# Substitutions in a minibinder against BlaI

Our target is the beta-lactamase repressor BlaI from Clostridium.

Target sequence: MEKEYSISESEWEVMKVLWKNPNRTMSFIVEQLEGRGWSYSTIKTLVKRLTDKEFVVADKSQGKNFLYKCAVKEQECKINETKNFLAKVFDNSLSMFVSTLVKESNLSKKEKEELMNIINKMEEDD

Starting binder: SRRRRRLRRIFFKLARVMVDEGAEVYFGDGLDDEELEAEIEFLGEVIADVFTDFAERVLERLQ

The predicted pose of the binder on its target:
């Protein structure tokens, strides 16, 4: 349940391939990740997990082989993962997150003011 | 730019601390130490990128 919102480091590498190269076959994905030393089976599992989580969609309408593409843009994916972390760890309390950030850092007064202004702007957009 | 690098460094340091503190809640206990460290590092990078991008957009608007 909790893992369905998470993208692992390995899954992210698959996503990066498909963001650069949408609508590609499994063979293409495997070829692009050859340098990681992963087996074909491992990459199939990663793609299946991403498809089950709806980060990747598979399309068979263009031929015999499935073509894969990302269903989410990279920036949206990063934002969603950040929101998932905040929701799960800080109960959606951005002020608790920011308070902890300020306490745990050696930021100058100017840097703290800049950070607070930015965080407040982020909350306005919600 | 110099501003972006500074902000990114600040946000990564903070994000890394926060992810490490929340790791048990977020990742559970199914990862070994190397896997956990890799996931903490990765998520810290993701969060830092998000906040840095937002910071630059806000600062651009203030110009």
């Amino acid at each position: 349940m909790e893992k369905e919102y998470s993208i692992s480091e390995s899954e992210w590498e698959v996503m990066k391939v498909l963001w650069k190269n949408p609508n590609r076959t499994m063979s293409f994905i495997v070829e692009q990740l050859e340098g990681r030393g992963w087996s074909y089976s491992t990459i199939k599992t990663l793609v299946k997990r991403l498809t089950d989580k709806e980060f990747v969609v598979a399309d068979k309408s263009q031929g015999k082989n499935f073509l894969y593409k990302c269903a989410v843009k990279e920036q949206e994916c990063k934002i969603n993962e950040t929101k998932n972390f905040l929701a799960k760890v800080f109960d959606n309390s951005l002020s608790m997150f920011v308070s902890t950030l300020v306490k745990e850092s050696n930021l100058s007064k100017k840097e703290k003011e800049e950070l607070m202004n930015i965080i407040n702007k982020m909350e306005e957009d919600d | 730019s110099r501003r972006r690098r500074r902000l990114r460094r600040i946000f990564f340091k903070l994000a890394r601390v926060m992810v490490d503190e929340g790791a048990e809640v977020y990742f559970g206990d199914g990862l070994d130490d190397e896997e956990l460290e890799a996931e903490i590092e990765f998520l810290g990078e993701v969060i830092a990128d998000v906040f840095t991008d937002f910071a630059e957009r806000v600062l651009e608007r203030l110009q």

All structures here are models, and every effect on binding is an estimate that has not been tested by experiment.

## M18P and E39R

We begin with M18P and E39R, which together are predicted to weaken binding greatly. The binder's Met18 lies against target Phe90, Phe97 and Thr100, and its Glu39 hydrogen-bonds to the backbone of target Glu9. The variant cannot be placed reliably. Proline may disrupt the first helix, though the charge reversal could matter too.

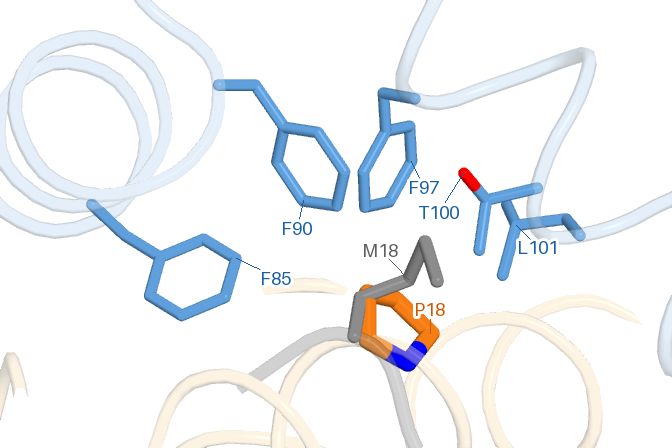
M18P near target Phe90, Phe97 and Thr100, with the old side chain gray, the new one orange and target residues blue. Here and below, any dashes link polar atoms that lie close in one sampled model; a bond that most other predictions lack is treated as absent in the text.

## L62F

With L62F, predicted binding is essentially unchanged. Leu62, at the end of the second helix, only grazes target Asn117, whereas phenylalanine rests on target Lys121. That peripheral contact seems to add little, so we keep the starting design.

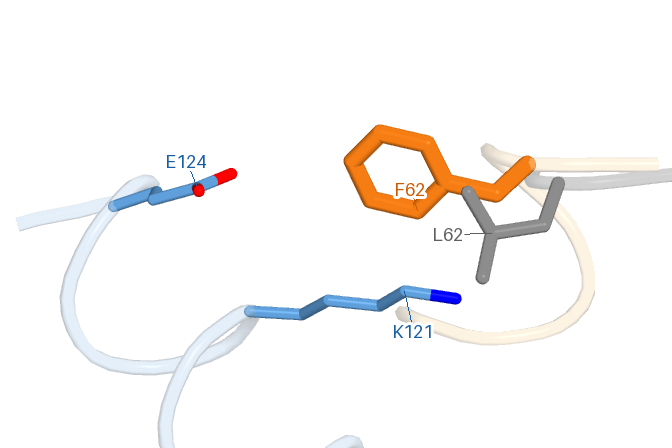
L62F near target Lys121 and Glu124, with the old binder overlaid on the new pose.

## V19M and A55V

Combining V19M and A55V is expected to reduce affinity. Val19 meets target Phe85, and Ala55 meets target Ile118. Both replacements are larger and might crowd the interface, but the variant's position is too uncertain to tell.

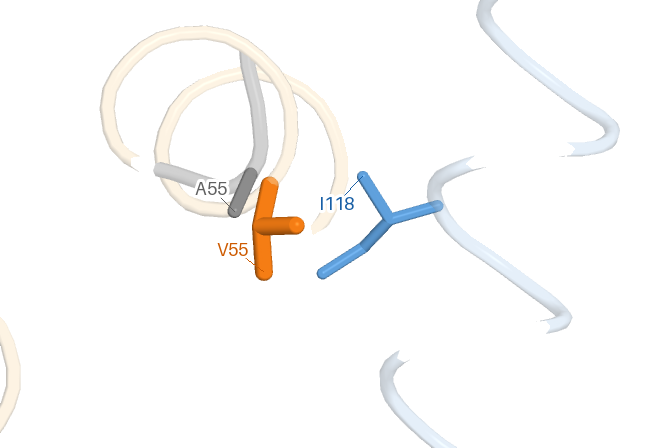
A55V beside target Ile118, with the variant overlaid on the earlier pose.

## L43V

Predicted affinity falls with L43V. Leu43 reaches from the second helix to target Glu81 and Phe85. No dependable arrangement emerges for valine, which is shorter and less suited to helices, and may leave a gap.

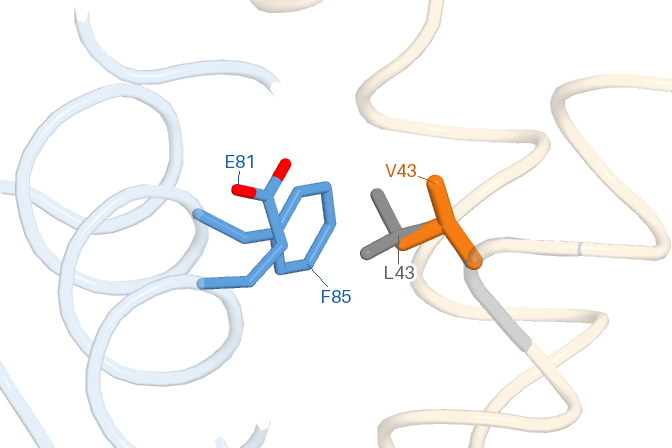
L43V beside target Glu81 and Phe85, with the variant overlaid on the earlier pose.

## L7K

L7K leaves predicted binding about where it was. Leu7 just brushes target Glu114, and lysine finds no lasting partner, despite that nearby negative charge. The binder's Ile10 also loses contact with target Glu111, at no evident cost. We retain leucine.

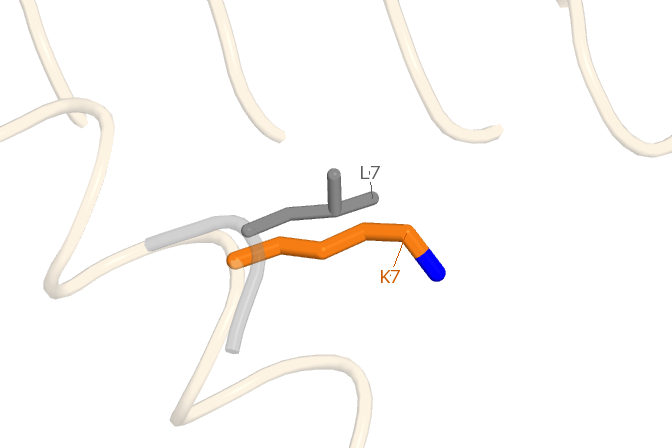
L7K with the old binder overlaid on the new pose and no target residue close enough to draw.

## M18K and V19A

Together, M18K and V19A are predicted to destabilize the complex severely. Lysine brings a charge where methionine touched target Phe90 and Phe97, and alanine offers target Phe85 less surface than valine. Either could explain why the model finds no convincing fit.

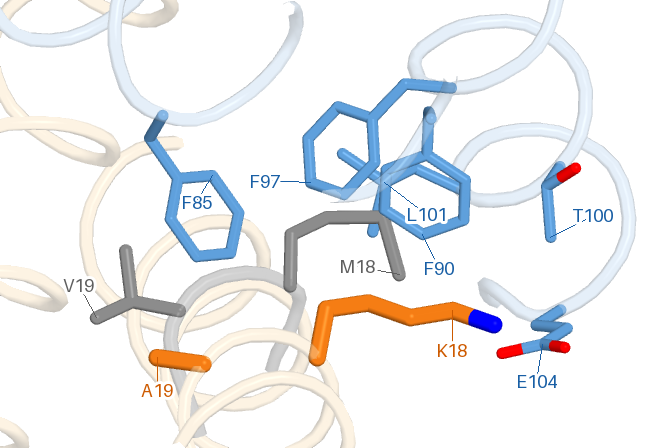
M18K and V19A near target Phe85, Phe90, Phe97 and Thr100.

## A38R and F42S

A38R with F42S is predicted to strengthen binding. Ala38 had no regular partner, while arginine lies along target Glu9, although it also approaches the positive target Arg36. Serine keeps Phe42's contact with Glu9 but gives up target Trp12, and the binder's Tyr26 loses target Asn84. Polar side chains may suit this charged edge, though this variant cannot apportion the credit. It becomes the best design so far.

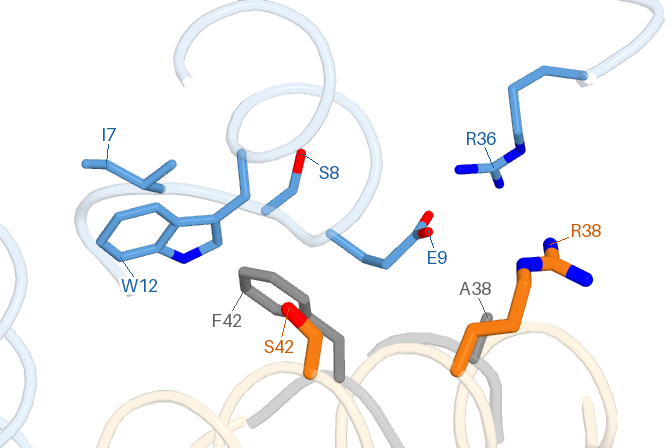
A38R and F42S beside target Glu9, Trp12 and Arg36.

## L14Q and F51L

On that new background, L14Q with F51L is predicted to weaken binding greatly. The binder's Leu14 touches target Leu101, and its Phe51 touches target Phe97. The variant cannot be positioned with confidence, plausibly because a polar glutamine and a smaller leucine erode the same hydrophobic patch.

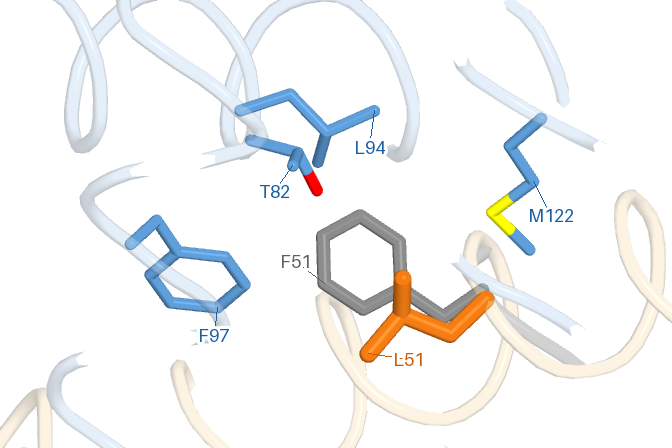
F51L near target Leu94, Phe97 and Met122, with the variant overlaid on the earlier pose.

## E39P

E39P is expected to reduce affinity. Proline still touches target Glu9, but Glu39's hydrogen bond to its backbone disappears, as does the contact with target Ser8. Those losses, perhaps with helix strain, apparently outweigh the binder's Tyr26 regaining target Asn84.

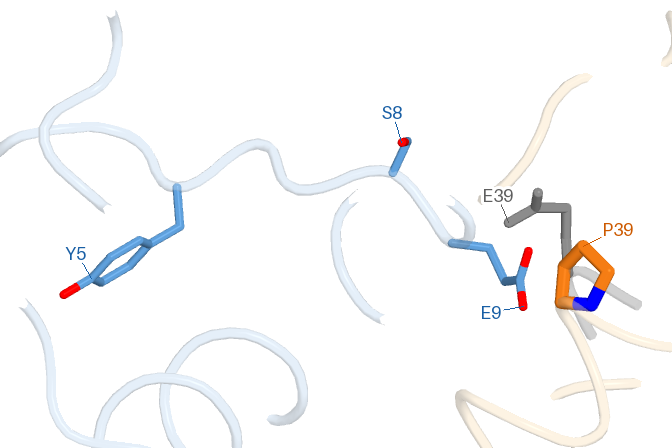
E39P beside target Ser8 and Glu9.

## I10L and V17A

Predicted binding is improved by I10L with V17A. Ile10 now only skims target Glu111, whereas leucine sits against both Glu111 and target Leu115. Alanine preserves Val17's contact with target Glu104. Nearby, the binder's Lys13 gains target Leu107, and its Leu14 gains target Phe97 and Thr100. The first helix seems to settle in more closely, through either substitution or both, and we carry both forward.

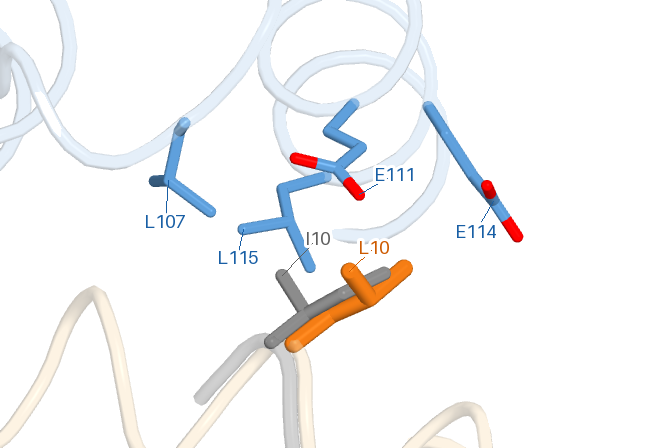
I10L among target Leu107, Glu111, Glu114 and Leu115.

## V19L

V19L is predicted to weaken binding sharply. Leucine touches target Phe85 just as valine does, so the contacts do not explain the result. The site may simply fit valine's compact shape better.

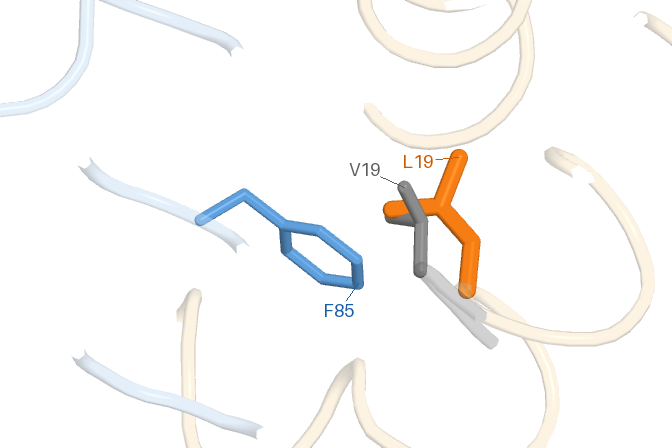
V19L beside target Phe85.

## S42F

When S42F restores the original phenylalanine, predicted affinity falls. The ring keeps serine's contact with target Glu9 and recovers target Trp12, so an extra contact need not help. With the binder's Arg38 present, serine is favored here, possibly because a bulky ring sits poorly beside a charged residue.

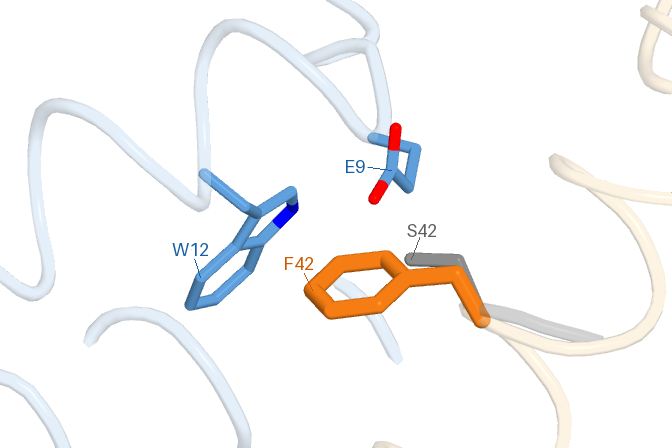
S42F beside target Glu9 and Trp12.

## L14Q and E39A

L14Q plus E39A is predicted to destabilize the complex. Leu14 nestles among target Phe97, Thr100, Leu101 and Leu115, and glutamine keeps only Leu101. Ala39 loses the backbone hydrogen bond and hardly reaches target Glu9. The binder also shifts: its Leu10 trades target Glu111 and Leu115 for Asn106, its Phe11 gains target Leu101 and Val102, and its Arg6 loses a salt bridge to target Glu114. Either substitution could be responsible.

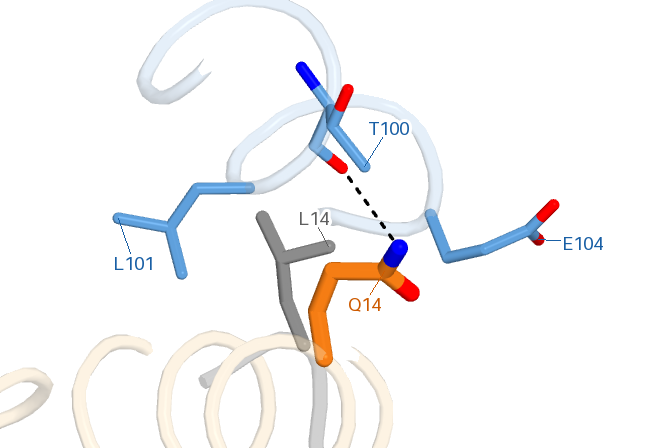
L14Q near target Thr100, Leu101 and Glu104, with the old binder overlaid on the new pose.

## F54E

F54E is expected to enhance affinity. Glutamate keeps phenylalanine's contact with target Met122, yet brings a negative charge near target Asp125, so the contacts offer no clear reason. Perhaps a polar side chain suits this edge, with the binder's nearby Arg57 and Arg61 offsetting the charge. This is now the best design so far.

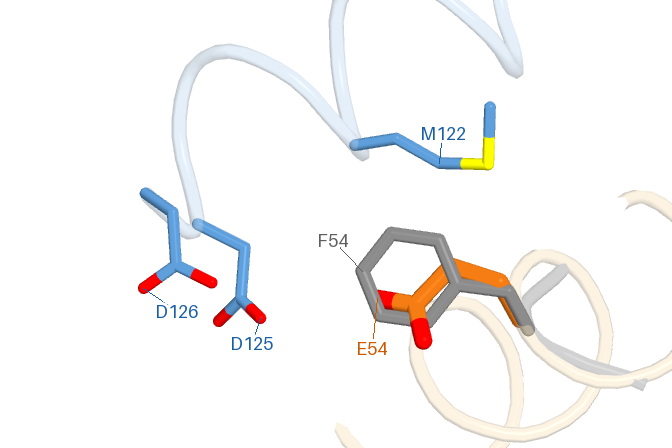
F54E near target Met122, Asp125 and Asp126.

## Y26E and D53N

Predicted binding is greatly reduced by Y26E with D53N. Tyr26 hydrogen-bonds to target Glu81 and covers target Phe85, Lys88 and Val89, while Asp53 hydrogen-bonds to target Gln75. Neither replacement holds a contact. Losing the ring looks the costlier change, but the two are not separated.

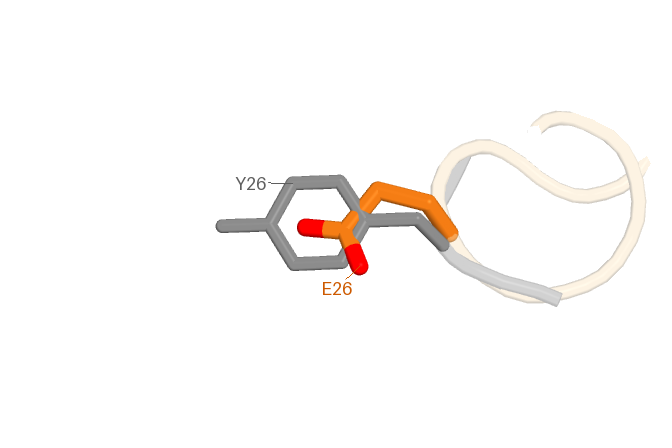
Y26E with the old binder overlaid on the new pose and no target residue close enough to draw.

## F51L and R57K

With F51L and R57K, predicted affinity falls. Leucine touches target Met122 in place of Phe51's partner, target Phe97, and lysine drops Arg57's salt bridge to target Asp125. The binder's Leu14 and Met18 lose target Thr100, and its Lys13 loses a hydrogen bond to the target Asn106 backbone. Fresh contacts with target Leu101 and Glu9 apparently do not compensate.

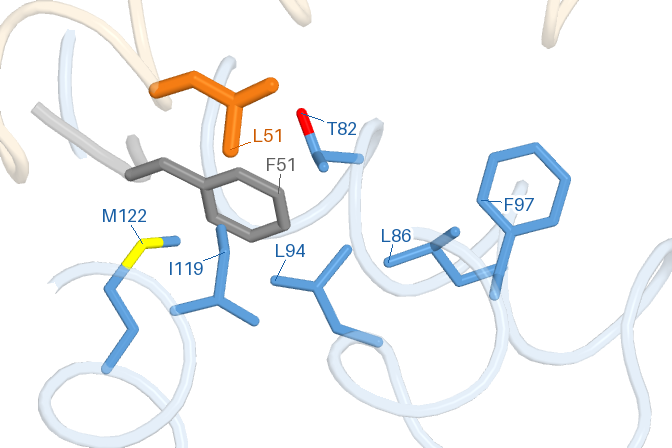
F51L among target Leu86, Phe97, Ile119 and Met122.

## M18Y and R61K

M18Y with R61K is expected to reduce affinity substantially. Met18 fits against target Phe90, Phe97 and Thr100, and Arg61 forms a salt bridge with target Asp125. The variant has no trustworthy placement. Tyrosine may be too rigid and bulky, and lysine may not reproduce arginine's bridge.

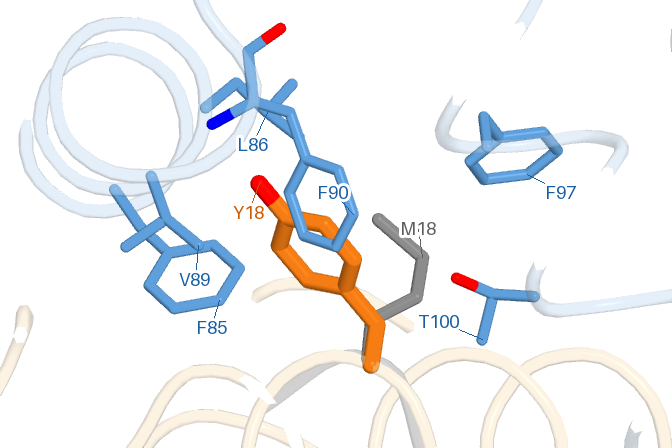
M18Y near target Phe90, Phe97 and Thr100, with the variant overlaid on the earlier pose.

## What BlaI asks of a binder

The best design overall carries I10L, V17A, A38R, F42S and F54E. Its interface is modeled with confidence, and its predicted binding is far stronger than at the start.

Final binder: SRRRRRLRRLFFKLARAMVDEGAEVYFGDGLDDEELEREIESLGEVIADVFTDEAERVLERLQ

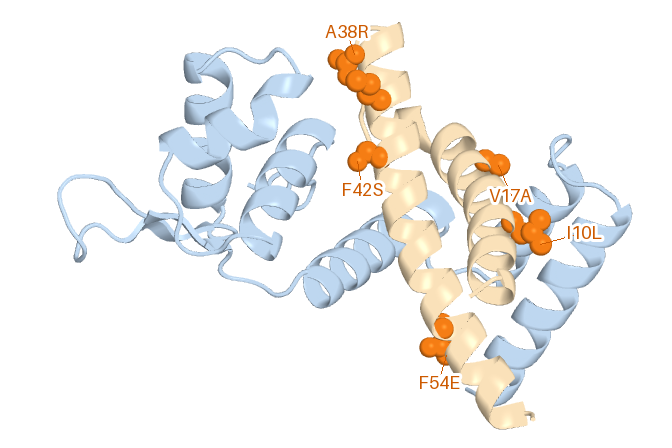
The final complex, with the target pale blue, the binder pale orange and the substituted side chains as orange spheres.

The predictions favor a closely fitted hydrophobic center. On the binder, that means valine at 19 and leucine at 43 against target Phe85, each supported by a single substitution. Paired substitutions also point to Leu14, Met18 and Phe51 around target Phe90, Phe97 and Leu101, and to Tyr26 over target Lys88 and Val89. Leu10, against target Leu115, is favored together with Ala17.

At the binder's edges, the predictions favor polar side chains: serine at 42 and glutamate at 54 in place of phenylalanine, and Glu39 bonded to the target Glu9 backbone. More tentatively, they support keeping Asp53 by target Gln75, and Arg57 and Arg61 by target Asp125.

They argue against proline in these helices, polar or charged residues in the hydrophobic patch, and resizing side chains at the center, even when the chemistry looks conservative.